# A helical minibinder for Rhabdothermincola ester cyclase

A phenylalanine sits beside a glycine in a loop of the target, ester cyclase from Rhabdothermincola. Two helices of an 83-residue minibinder meet around its ring.

Target sequence: MPDPQLRRRREAVIEALLEIERTGDLDRLPEVFPHPRYELIGNNRVYDGVEVCTRYLKERRNAFPDYGAELIALYHADDAVIAEAWVTGTHRGRIEGFEPTGKGFRFRAAAFFLFDGDTLTCFRNYFDHATIARQLA

Starting binder: GKVSKKLRKILKELRKVKEKFEELLNKRVKEIKAAGENAKEKLVEFMSVGGQIEYQFTMAEVLLEVLLKKVEKEEKKGGNDEN

That ring, target F98, touches binder L25 and V29 in helix 1 and M47 in helix 2. All structures and binding effects here come from computation rather than measurement. Each trial is compared with the parent sequence, the best design so far.

## Trial 1: M47R and Q52S

With M47R and Q52S in helix 2, predicted affinity rises. Arginine's long side chain preserves methionine's contact with target F98, while serine replaces packing against target R45 with a hydrogen bond. Either may help, and both enter the parent sequence.

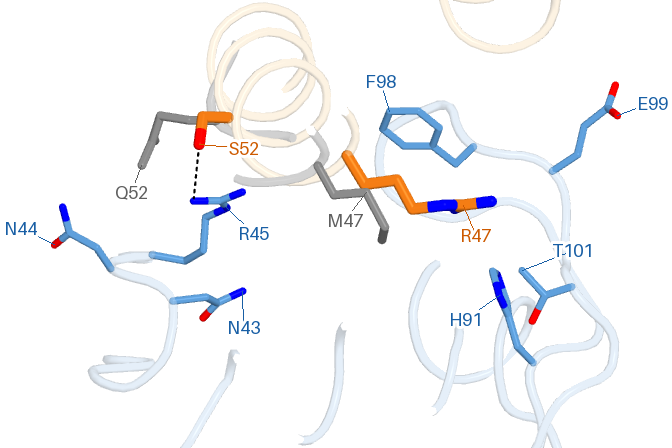
M47R and Q52S near target R45 and F98, with old side chains gray, new ones orange and target residues blue. The close-ups each come from a single predicted structure, whose polar contacts are dashed; some don't hold up in repeat predictions, and the text doesn't count them.

## Trial 2: N26K and E61Y

N26K and E61Y lower predicted affinity sharply, leaving no reliable pose. In the parent sequence, helix 1's N26 hydrogen-bonds to the target backbone at G97 and E99, and helix 2's E61 pairs with target R55. Losing either anchor could be responsible.

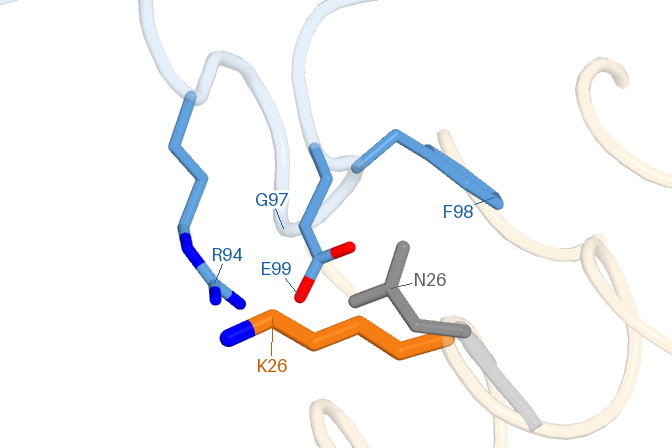
N26K overlaid on the parent pose, near target G97 and E99.

## Trial 3: N26F and E65R

N26F with E65R is predicted to be damaging. Phenylalanine still touches target E99, but its ring cannot supply asparagine's hydrogen bonds. In helix 2, E65 only grazes target R55, and its replacement finds no lasting partner.

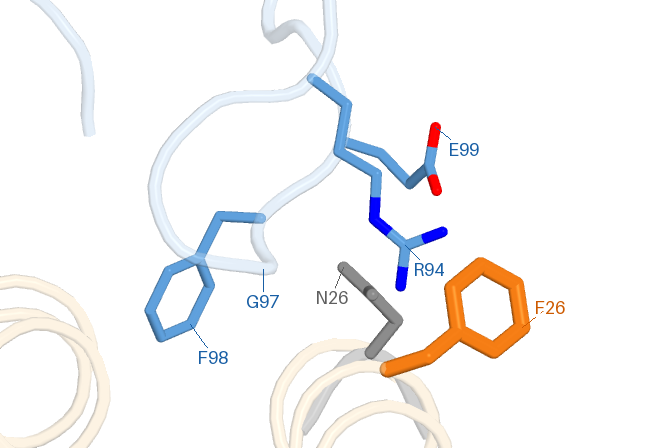
N26F beside target G97 and E99.

## Trial 4: L25F and E61K

A binder carrying L25F and E61K is far less likely to bind, by the model, and its placement is uncertain. The larger ring may fit poorly where leucine meets target F98, while lysine reverses the charge that pairs with target R55.

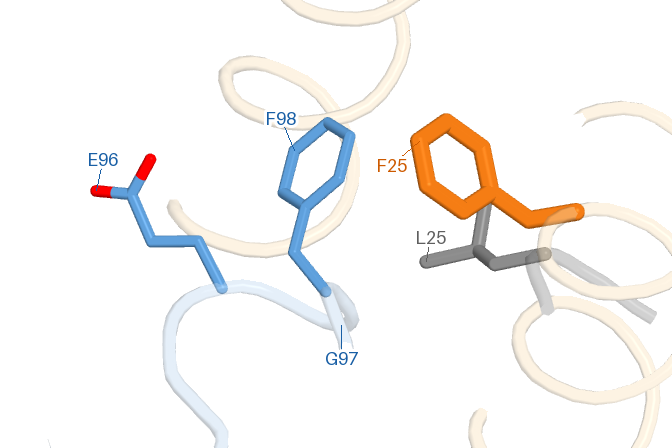
L25F near target G97 and F98.

## Trial 5: G51R and V62R

Predicted affinity falls steeply with G51R and V62R in helix 2, and no dependable pose emerges. The original glycine's backbone hydrogen-bonds to target R45, and the valine rests against target E51, V52 and R55. Both edits plausibly crowd positive charge against target arginines.

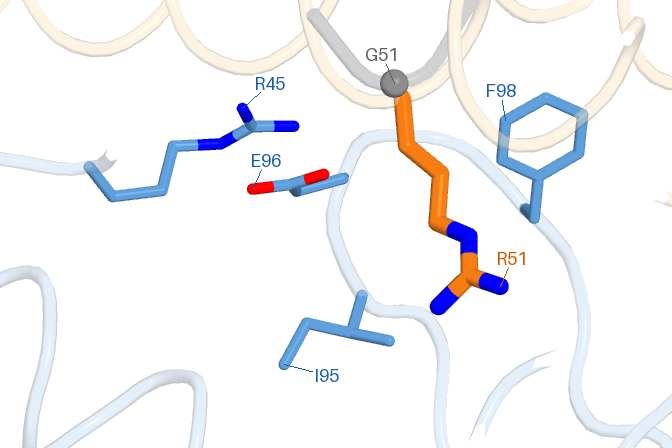
G51R overlaid on the parent pose, near target R45 and E96.

## Trial 6: E22A and F46L

Together, E22A and F46L are predicted to be advantageous. In helix 1, alanine keeps the contact with target G97 but gives up a salt bridge to target R94, which binder E19 takes over. In helix 2, leucine maintains packing against target F98. These contacts do not clearly explain the gain. Both edits are carried forward.

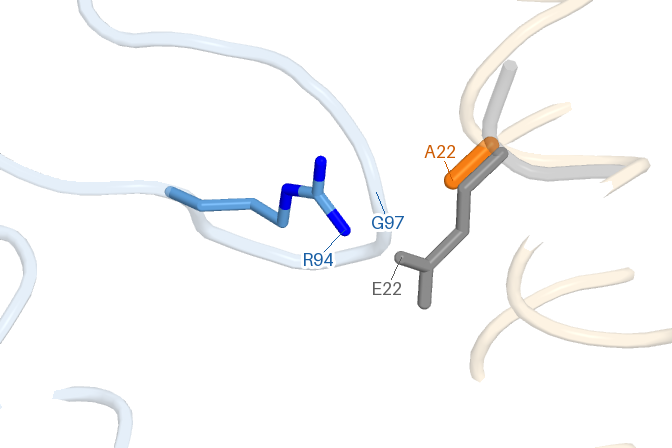
E22A beside target R94 and G97.

## Trial 7: G50Y and E54R

Predicted affinity is much lower with G50Y and E54R in helix 2. Tyrosine, like the glycine it replaces, scarcely reaches target F98. Arginine retains contact with target E96 and G97 but approaches target R94, suggesting repulsion. Binder A22 and L46 also lose their packing.

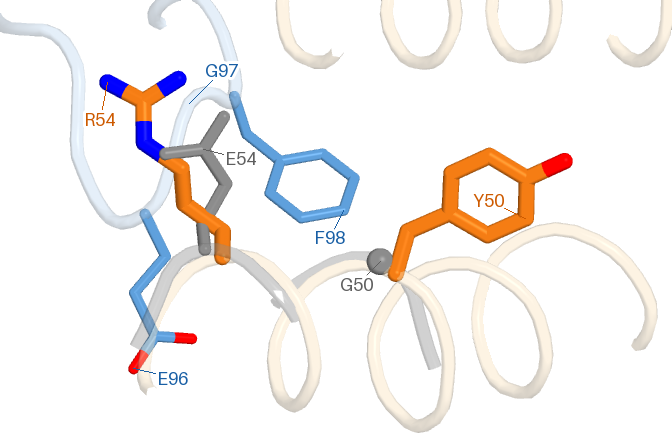
E54R and G50Y near target E96, G97 and F98.

## Trial 8: R47N and E65D

R47N and E65D are predicted to be severely damaging, and the binder cannot be placed reliably. Shorter side chains may fail to reach their partners: in the parent sequence, R47 lies against target F98, and E65 now forms a salt bridge with target R55.

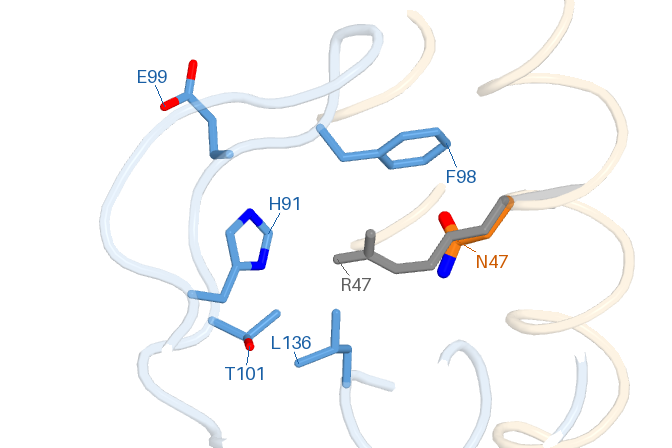
R47N overlaid on the parent pose, near target F98 and L136.

## Trial 9: A22E and E54D

A22E and E54D leave predicted affinity about unchanged. Glutamate restores position 22's salt bridge to target R94, while aspartate touches target E96 and trades packing on G97 for a hydrogen bond to its backbone. The added polar contacts bring no clear benefit, and the parent sequence stays.

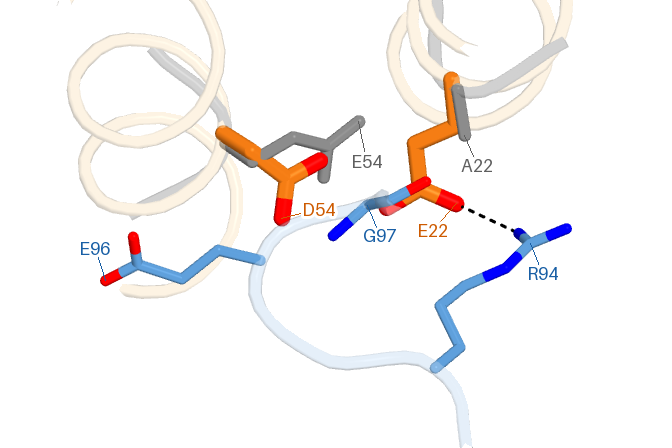
E54D and A22E near target R94, E96 and G97.

## Trial 10: E54Y and L63H

Predicted affinity is higher with E54Y and L63H in helix 2. Tyrosine lies against target E96 and G97, as glutamate does, and histidine packs against target V52, which leucine only brushes. Binder R47 gains contact with target A133, although binder S52 loses its hydrogen bond. Broader packing may explain the gain, and both edits join the parent sequence.

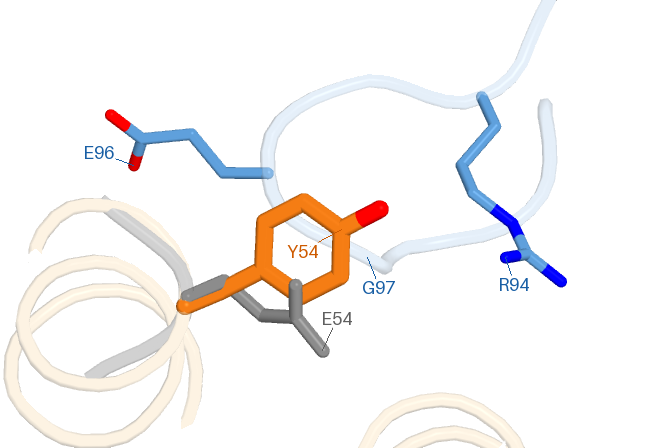
E54Y beside target R94, E96 and G97.

## Trial 11: E19S and T58D

With E19S and T58D, predicted affinity falls. Serine forfeits the salt bridge to target R94. In helix 2, aspartate turns threonine's marginal contact into a salt bridge with target R55, but sits near negatively charged target E59, which may offset it. Binder K40 and H63 also lose contacts.

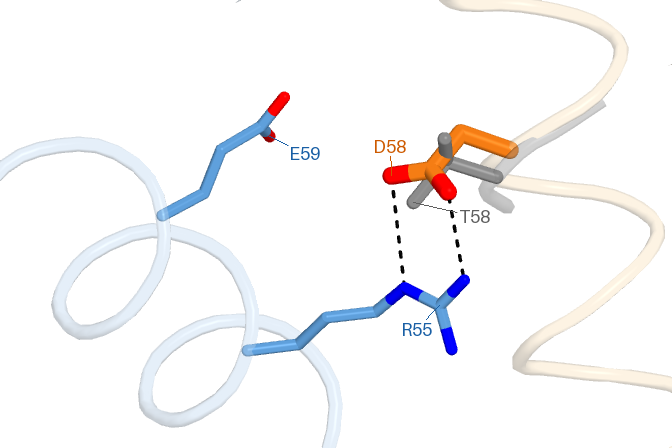
T58D near target R55 and E59.

## Trial 12: M59F and E65A

M59F and E65A make the design less likely to bind, by the model. Helix 2's flexible methionine touches both Y47 and V52 of the target, whereas phenylalanine keeps only V52. Alanine removes a salt bridge to target R55, and binder H63 loses its packing. Any of these losses could matter.

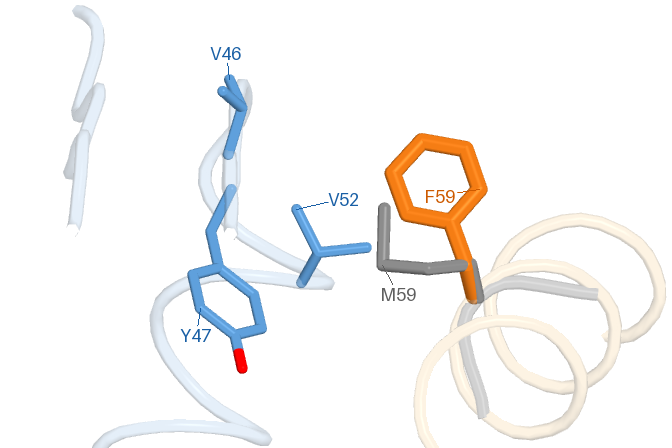
M59F beside target Y47 and V52.

## Trial 13: G51L and E65D

G51L and E65D bring a large fall in predicted affinity, with no trustworthy pose. Leucine is uncharged, so bulk alone might obstruct the backbone's approach to target R45. However, the shorter acid at position 65 could also be responsible.

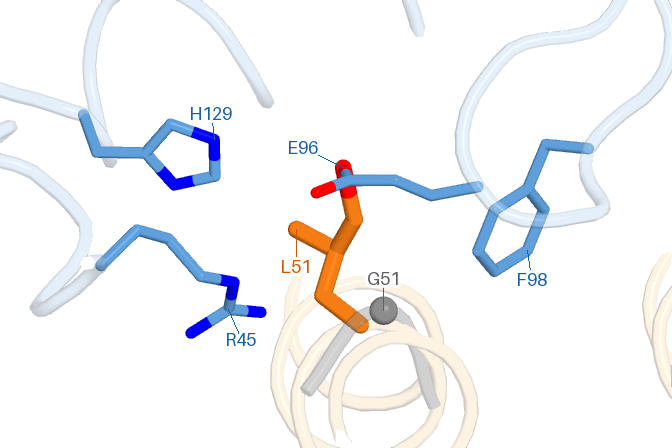
G51L near target R45, E96 and F98.

## Trial 14: A22R and L46S

Predicted affinity is far lower with A22R and L46S. Arginine gains a salt bridge to target E99 but presses against positively charged target R94, whose bridge to binder E19 disappears. Serine nearly abandons leucine's contact with target F98. Repulsion and lost nonpolar packing are both plausible causes.

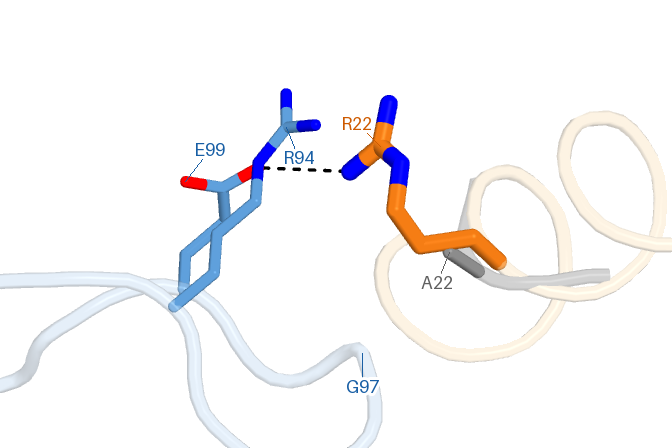
A22R near target R94, G97 and E99.

## Trial 15: S52K and Y54S

S52K and Y54S are predicted to be tolerated, with little net change. Replacing a loosely engaged serine, lysine hydrogen-bonds to the backbone of target N44 and touches target R45 despite their like charges. Serine at 54 loses contact with target G97 but hydrogen-bonds to the backbone of target E96. These exchanges may balance, and neither edit is kept.

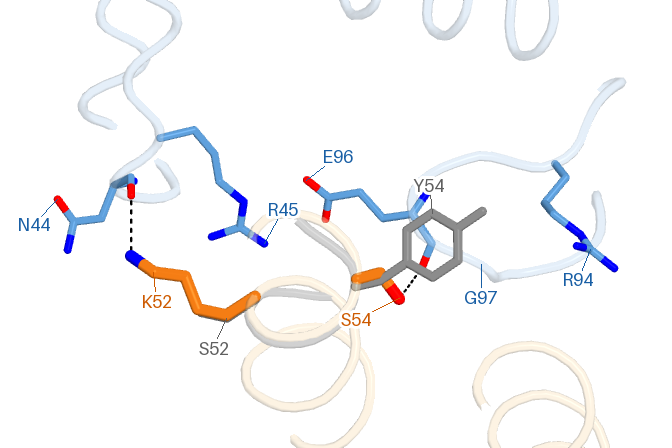
Y54S and S52K near target N44, R45 and E96.

## Trial 16: V62L and E65D

V62L and E65D reduce predicted affinity greatly. Leucine keeps valine's contacts with target V52 and R55 but loses target E51. Aspartate gives up the salt bridge to R55 and lies near E51, probably repelling it. Binder H63 loses its packing too.

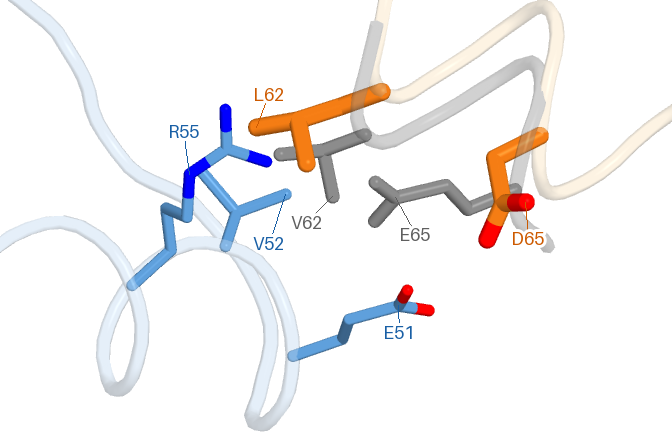
V62L and E65D beside target E51, V52 and R55.

## The final design

The best design comes from trial 10 and carries E22A, F46L, M47R, Q52S, E54Y and L63H. Its predicted affinity is far higher than the starting binder's, and its interface is modelled with confidence.

Final binder: GKVSKKLRKILKELRKVKEKFAELLNKRVKEIKAAGENAKEKLVELRSVGGSIYYQFTMAEVHLEVLLKKVEKEEKKGGNDEN

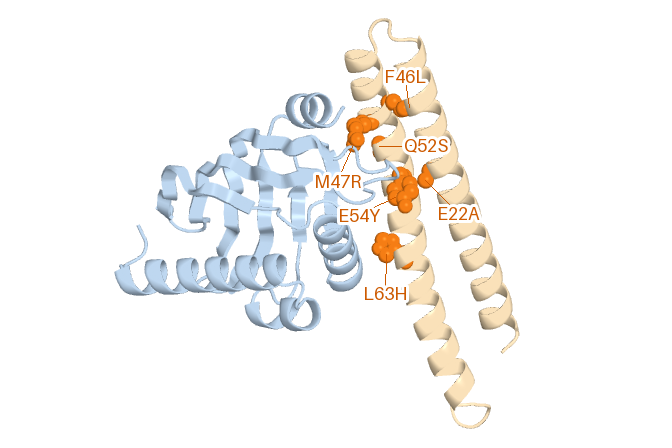
The final complex, with the target pale blue, the binder pale orange and side chains changed from the start as orange spheres.

## What this target wants

Because every trial pairs two edits, preferences at single positions remain inferences. Around target F98, the predictions favor nonpolar packing from binder L25, V29 and L46, plus a long side chain at 47. Asparagine at binder position 26 supplies hydrogen bonds to the neighbouring target backbone. Binder position 54 accepts varied chemistry, with tyrosine in the best design.

Along helix 2, the predictions favor glycine at 51, flexible methionine at 59, compact valine at 62 and histidine at 63. Binder Y55 meets the target strand from R45 to Y47 but is untested. Glutamates suit the target's arginines, with binder E19 facing R94 and binder E61 and E65 facing R55.

Designs fare better in the predictions when they avoid bulk at 51, new positive charge near target R94 or R55, and shortening of binder E65, since all three variants carrying E65D fall sharply.